# Mutating a minibinder against a DUF3261 domain-containing protein

The target was a DUF3261 domain-containing protein from Chitinibacteraceae.

Target sequence: MLEVSAFGPLAQSELLTLTAGEHVVAFTARVESDGETLRVVAITPTGQRLFSITRQGNQLITEPGPLWPAQMPLAAVWRDFEMTHARANAQLGADWRRIEQNGGEEWWFRQQRQAQIVREDGKITLIRPEYQLSIEVLPE

Starting binder: MSELYKLVEEILKNSPELARETLEHVRKRDPEAPELYKKFAKENPDLSKSETIREFLKIYYEKKQR

Computed backbone of the complex, before any changes:
């Protein structure tokens, strides 16, 4: 798990689009960090809370809302956040590698590719075998 | 909302790793869950290990939401 400083200070709203099979779901998230504490709050298009994730030091605090499917672990959502938001100079754990590609990167744990990331102007797409996550930073 | 639940079901159907992670979380938080899982596995011996985990979780969360 990366240090909170790996994501820098930031304050932004994001449109997240999840795709798996024929299913597509969009929601927004507010991401705020001062470099020591980071919070992600996800909201449906109608303003209902889906979940929150807080990082304090080495702690990961996850709070699913009533609308969030409990079978989907928020720790997995946090891992996707790390891959999509880590700064290029982030210190990775010993078993992790980040391999740069034109327009993005691949993330590997030991000898297994975990995800591919495609970065375009204003849009990040994380690609896993089972789903895709698209992230667009929203204007303020 | 129902689309998000269907999407998550699709993800877990195709990700044995995430399903195992969820099962481990359930086992740590619910002291009855290890016994419930063993019973489900015994009653459904034809399922693969990954199928057993996914089907158990589906039933487990349907019951707990009621």

All structures and binding outcomes here are computed predictions, with no measurements behind them.

1. The first variant changed binder Glu3 to Ala and Tyr61 to Thr. Glu3 had hydrogen-bonded to target His23 and rested against Val25, while Tyr61 lay against target Ala70 and Gln71. Predicted affinity was lower than for the starting design, which remained the baseline. No reliable binding pose emerged, and either shortened side chain could have been responsible.

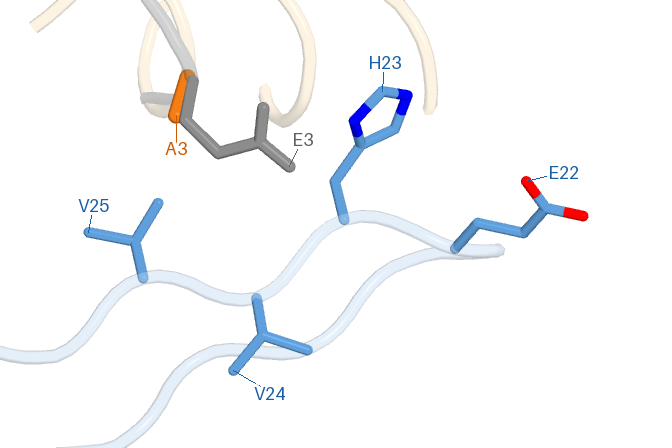
Glu3 to Ala is shown with the old side chain gray, the new one orange, and target residues, including His23 and Val25, blue. Dashes in these pictures mark polar contacts in a single prediction; the discussion ignores those that don't recur across predictions.

2. Next came Glu3 to Ser, again beside target His23, with Ser15 to His, in a binder loop touching target Glu130. The result was a large predicted loss. The binder could not be placed with confidence; a lost hydrogen bond or a crowded loop may have contributed.

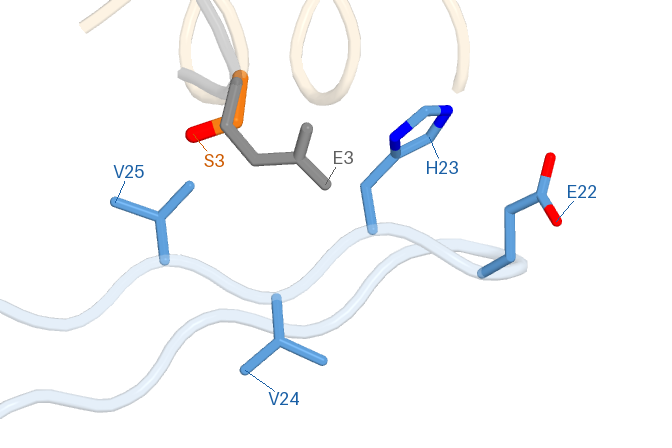
Glu3 to Ser is shown beside target His23 and Val25.

3. This variant combined Leu7 to Lys with Glu21 to Trp. Leu7 had nestled among target strand residues including Leu18, Ala20 and Val25, while Glu21 touched target Pro73 and formed a salt bridge with Arg79. The pair was predicted to destabilize the complex greatly, and no dependable pose was found. Burying a charge in a greasy patch and removing a salt bridge were both plausible costs.

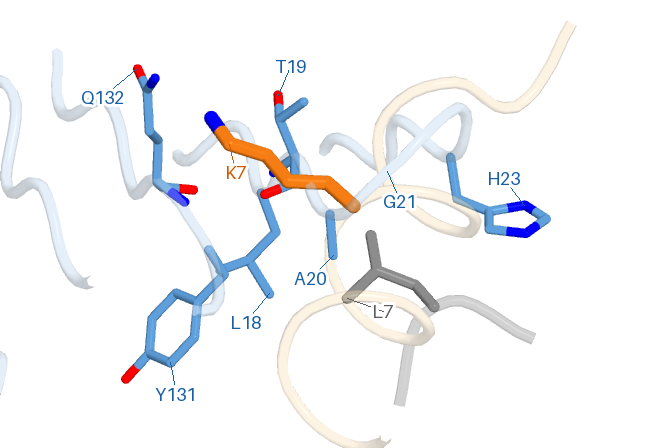
Leu7 to Lys is overlaid on the earlier pose, near target Leu18, Ala20 and His23.

4. The mutations were Lys6 to Glu and Thr22 to Ala. Lys6 had leaned on target His23, and Thr22, in the binder's second helix, hydrogen-bonded to the backbone of target Gln71. The variant was expected to be a stronger binder and became the baseline. Glu6 still touched His23, Ala22 met target Pro73, and binder Glu3 moved its hydrogen bond to the backbone of target Val24. A methyl group may suit the proline ring, though neither mutation was tested alone.

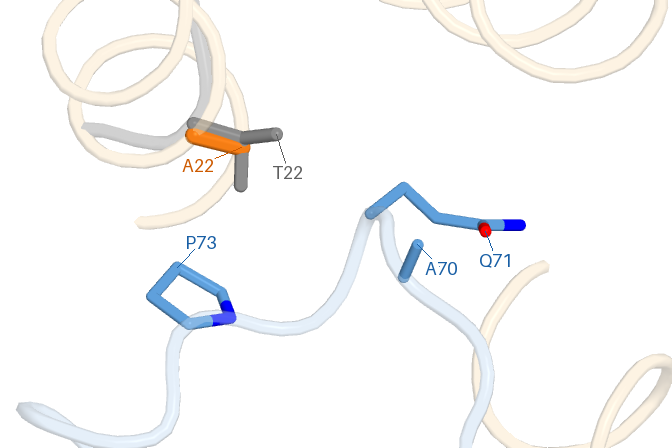
Thr22 to Ala is shown with target Ala70, Gln71 and Pro73.

5. Glu3 to Met was paired with Leu4 to Phe. Glu3 had contacted target Val24 and Val25, and Leu4 sat against target Val25, Trp68 and Pro69. Predicted affinity was about the same, so the baseline stood. Phe4 additionally reached target Phe27 and Leu50, whereas Met3 lost the hydrogen bond and only grazed the strand. The effects may have cancelled.

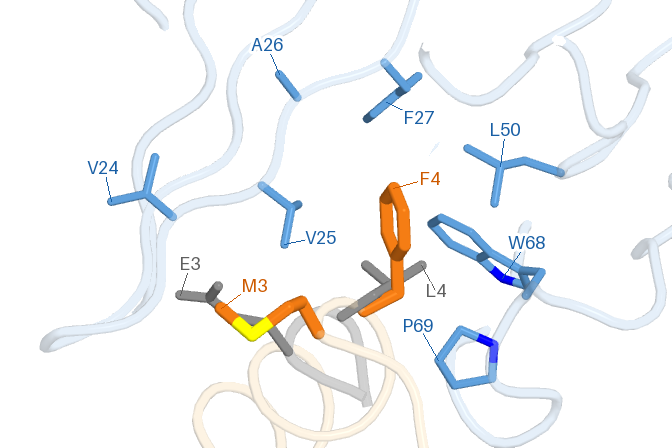
Leu4 to Phe and Glu3 to Met are shown near target Val25, Phe27, Leu50 and Trp68.

6. Leu4 to Ala altered the same contact with target Val25, Trp68 and Pro69, while Tyr61 to Phe removed a hydroxyl beside target Ala70 and Gln71. This was expected to be a much weaker binder. Phe61 kept its neighbours, but Ala4 no longer reached Trp68, and binder Glu21 lost its contact with target Pro73. Reduced hydrophobic packing at position 4 seemed the likelier cause.

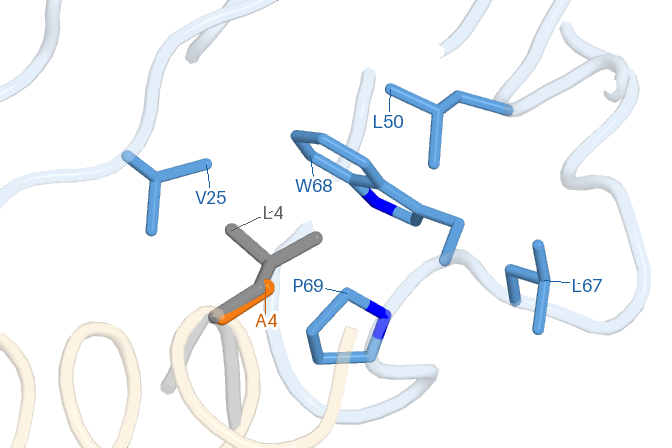
Leu4 to Ala is shown with target Val25, Trp68 and Pro69.

7. This variant changed Leu12 to Gln and Ser15 to Arg, residues that had touched target Gln71 and Glu130, respectively. Predicted affinity was far lower, with no trustworthy pose. Although arginine could in principle pair with Glu130, the binder's loop may have lacked room for it.

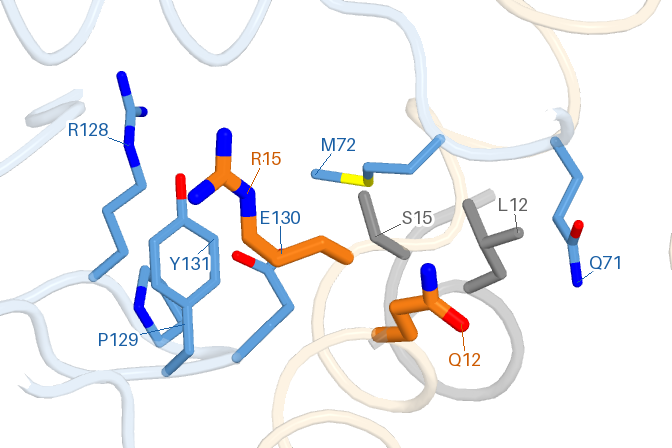
Leu12 to Gln and Ser15 to Arg are overlaid on the earlier pose, near target Gln71 and Glu130.

8. Ser15 to Arg, next to target Glu130, was then combined with Leu12 to Phe, next to target Gln71. The predicted loss was again large, and the pose uncertain. Keeping position 12 hydrophobic brought no rescue, which cast suspicion on the shared arginine without clearing either replacement for leucine.

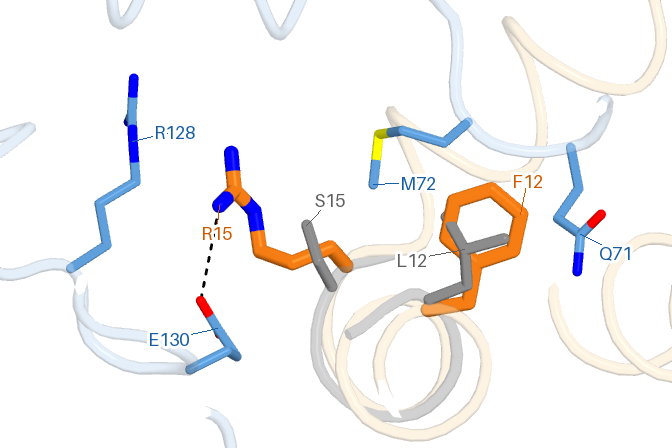
Ser15 to Arg and Leu12 to Phe are shown with target Gln71, Met72 and Glu130.

9. Met1 to Ser and Glu10 to Asn replaced residues lying against target Thr44 and Ala20, respectively. The pair brought a predicted gain and was carried forward. Ser1 brushed target Leu67, Asn10 skimmed target Ala20, Gly21 and His23, and binder Glu3 returned its hydrogen bond from Val24 to His23. These light contacts did not clearly explain the gain.

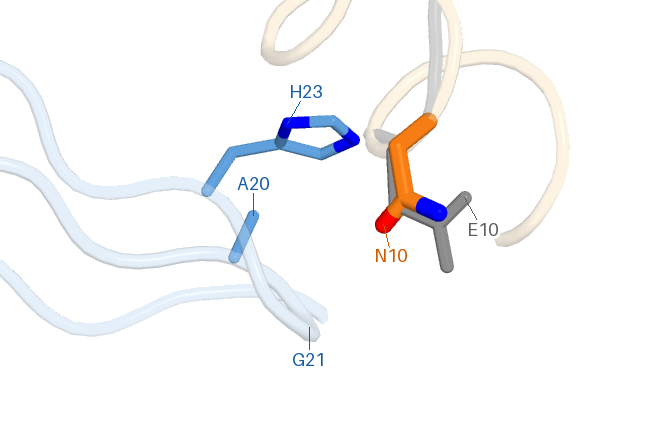
Glu10 to Asn is shown beside target Ala20, Gly21 and His23.

10. Asn14 to His came with Tyr61 to Leu. Asn14 had only grazed target Glu130, while Tyr61 rested on target Ala70 and Gln71. Predicted affinity was essentially unchanged, and neither mutation was kept. His14 settled against Glu130 and Leu61 against target Pro69 and Gln71, suggesting that position 61 did not require an aromatic ring.

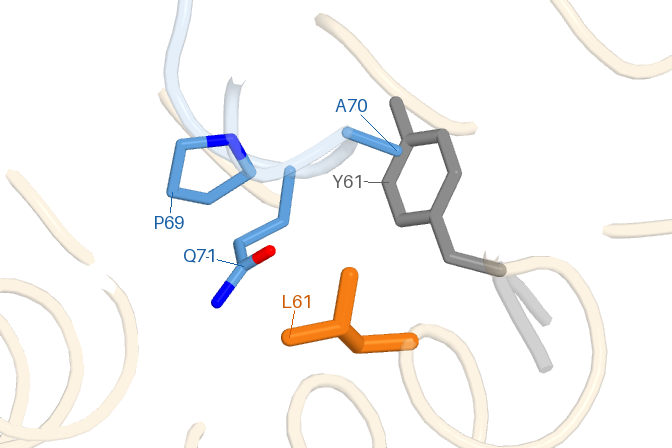
Tyr61 to Leu is shown with target Pro69, Ala70 and Gln71.

11. Glu21 to Asp changed the partner of target Pro73 and Arg79, and Tyr61 to Gln changed the neighbour of target Ala70 and Gln71. Together they were expected to hurt binding. Gln61 hydrogen-bonded to the Ala70 backbone, but Asp21 had no lasting target contact. Aspartate keeps the charge but is one carbon shorter, probably too short for this salt bridge.

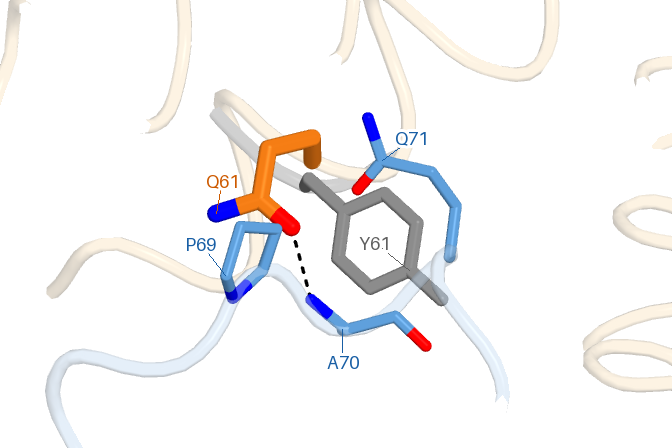
Tyr61 to Gln is shown near target Pro69, Ala70 and Gln71, with the old binder overlaid on the new pose.

12. The next pair was Glu6 to Thr and Glu21 to Tyr. Glu6 had touched target His23, and Glu21 engaged target Pro73 and Arg79. Predicted affinity was much lower. No convincing pose was available to inspect, but tyrosine could not have preserved the salt bridge, a likely contributor.

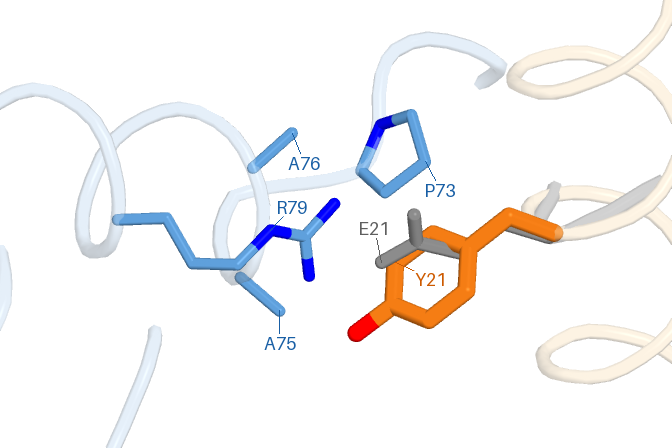
Glu21 to Tyr is overlaid on the earlier pose, near target Pro73 and Arg79.

13. This variant changed Leu7 to Ala and His25 to Asp. Leu7 had contacted target Leu18, Thr19, Ala20, His23 and Val25, whereas binder His25 had no regular partner. The pair was predicted to stabilize the complex and entered the baseline. Ala7 touched the strands only lightly, Asp25 brushed target Pro73, and binder Ile11 now reached target Leu18. Unlike the earlier lysine, a small nonpolar residue may have let the helix settle, although the new negative charge could also have helped.

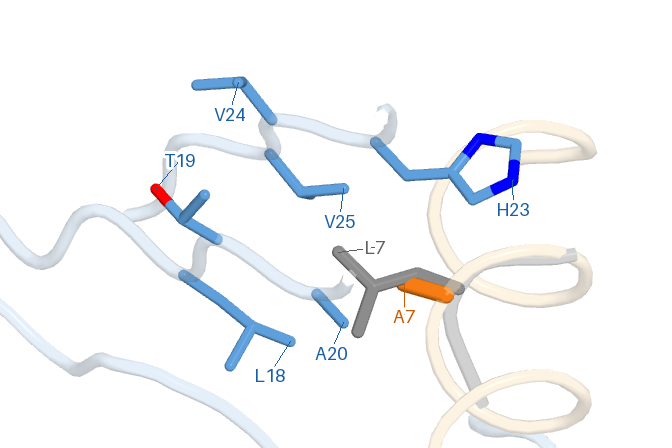
Leu7 to Ala is shown facing target Leu18, Ala20, His23 and Val25.

14. Arg29 to Lys, in the binder's second helix, and Asp46 to Gly, in a loop, involved residues without persistent target contacts. Predicted affinity held level, and the baseline stayed. Neither replacement engaged the target, consistent with that result, though binder Val8 gained contact with target Gln71.

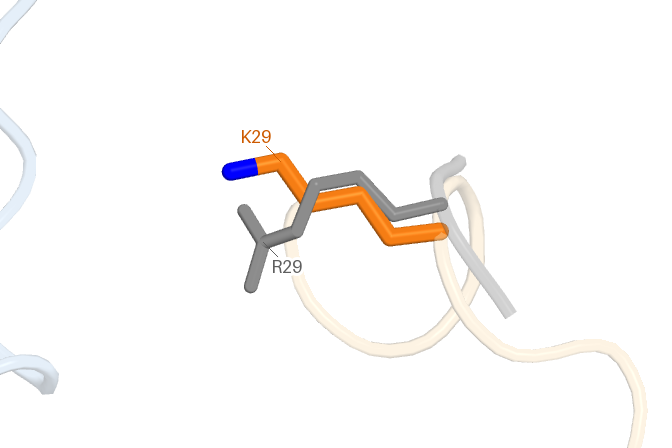
Arg29 to Lys is shown with no target residue close enough to draw.

15. Ile11 to Arg was combined with Tyr61 to Thr. Ile11 had lain against target Leu18, Ala20 and Tyr131, and Tyr61 against target Ala70 and Gln71. The variant was expected to bind about equally well and was set aside. Arg11 touched target Met72 and hydrogen-bonded to Tyr131, while Thr61 bonded to the Gln71 backbone. These bonds may have offset lost packing. Threonine's acceptance here hinted that Glu3 to Ala had been the costlier mutation in the first variant.

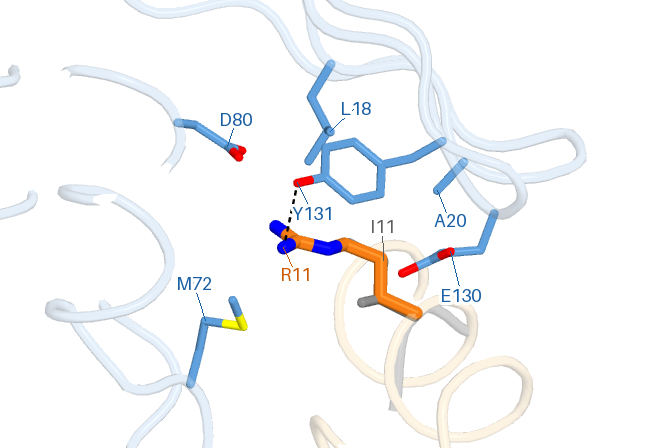
Ile11 to Arg is shown among target Leu18, Ala20, Met72 and Tyr131.

16. Asp46 to Gly returned alongside Thr52 to Ala, in the binder's fourth helix; neither original residue consistently touched the target. There was no appreciable predicted change, and they were not retained. Both new residues stayed out of the interface, and binder Val8 again met target Gln71 without evident benefit.

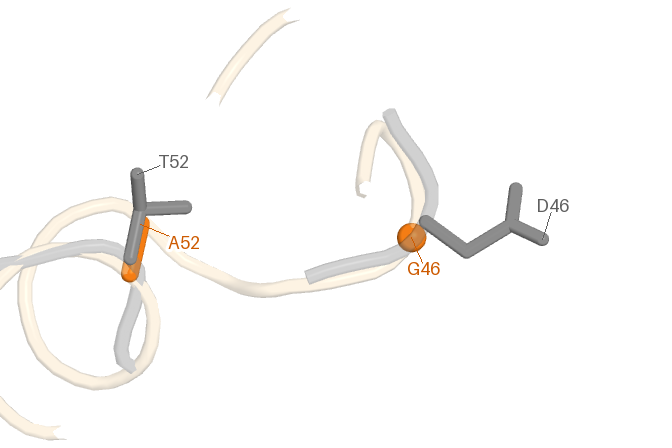
Asp46 to Gly and Thr52 to Ala are shown with no target residue within drawing range.

17. Ser50 to Thr and Glu51 to Asp also changed fourth-helix residues lacking steady target contacts. Predicted affinity was higher, making this the baseline. Neither new residue engaged the target, but binder Glu9 gained a hydrogen bond to target Gln71, binder Val8 touched that same residue, and Asn10 settled against target Ala20. An indirect adjustment of the helices was possible, though the contacts did not show how it arose.

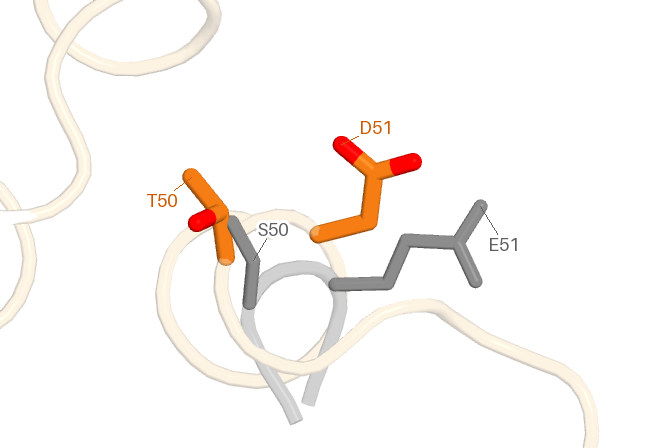
Ser50 to Thr and Glu51 to Asp are shown with no target residue nearby.

18. Ala22 to Leu and Leu57 to Ile changed residues resting on target Pro73 and Gln71, respectively. They were expected to hurt binding severely and were discarded. With no reliable pose, the cause remained uncertain. Leucine may have overfilled a space that accepted alanine or threonine, or isoleucine's branching may have disturbed the fourth helix.

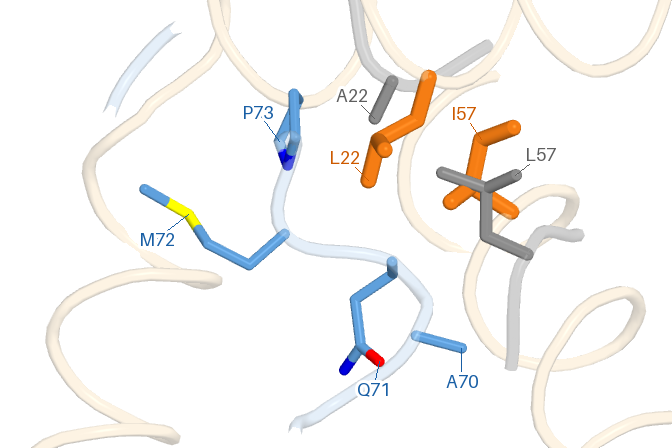
Ala22 to Leu and Leu57 to Ile are overlaid on the earlier pose, near target Gln71 and Pro73.

The best design was variant 17, expected to be a much stronger binder than the start, with a confidently modelled interface. It carried Met1 to Ser, Lys6 to Glu, Leu7 to Ala, Glu10 to Asn, Thr22 to Ala, His25 to Asp, Ser50 to Thr and Glu51 to Asp.

Final binder: SSELYEAVENILKNSPELAREALEDVRKRDPEAPELYKKFAKENPDLSKTDTIREFLKIYYEKKQR

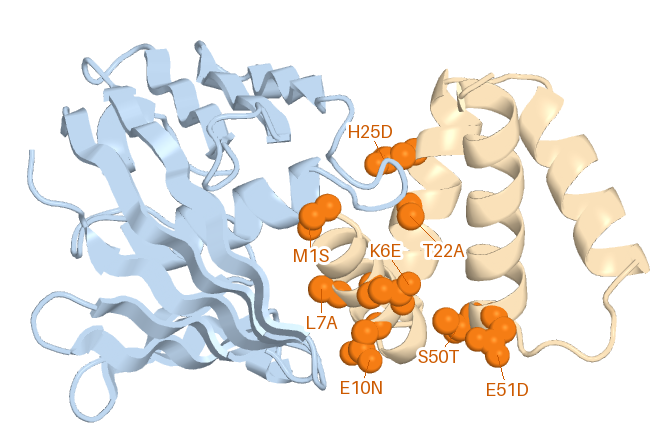
The final complex is shown with the target pale blue, the binder pale orange, and side chains that differ from the start as orange spheres.

The predictions favored a first helix presenting hydrophobic side chains to the target's strands and its loop around Pro69. Binder position 4 appeared to need leucine or phenylalanine to reach target Trp68, while position 7 did well with alanine and poorly with lysine. Binder Val8, Ile11 and Leu12 completed that face, although arginine was tolerated at 11. Binder Glu3 and Glu9 added hydrogen bonds to target His23 and Gln71.

Elsewhere on the binder, the predictions favored Glu21 for reaching target Arg79, a small residue at 22 against target Pro73, and Ser15 beside target Glu130. Binder Leu57 and Tyr61 lay against target Gln71, with leucine or threonine also accepted at 61. The changes to avoid were shrinking position 4, placing lysine at 7, enlarging 15 or 22, and replacing Leu12 or Glu21. Because mutations always came in pairs, each of these single-position preferences remains an inference.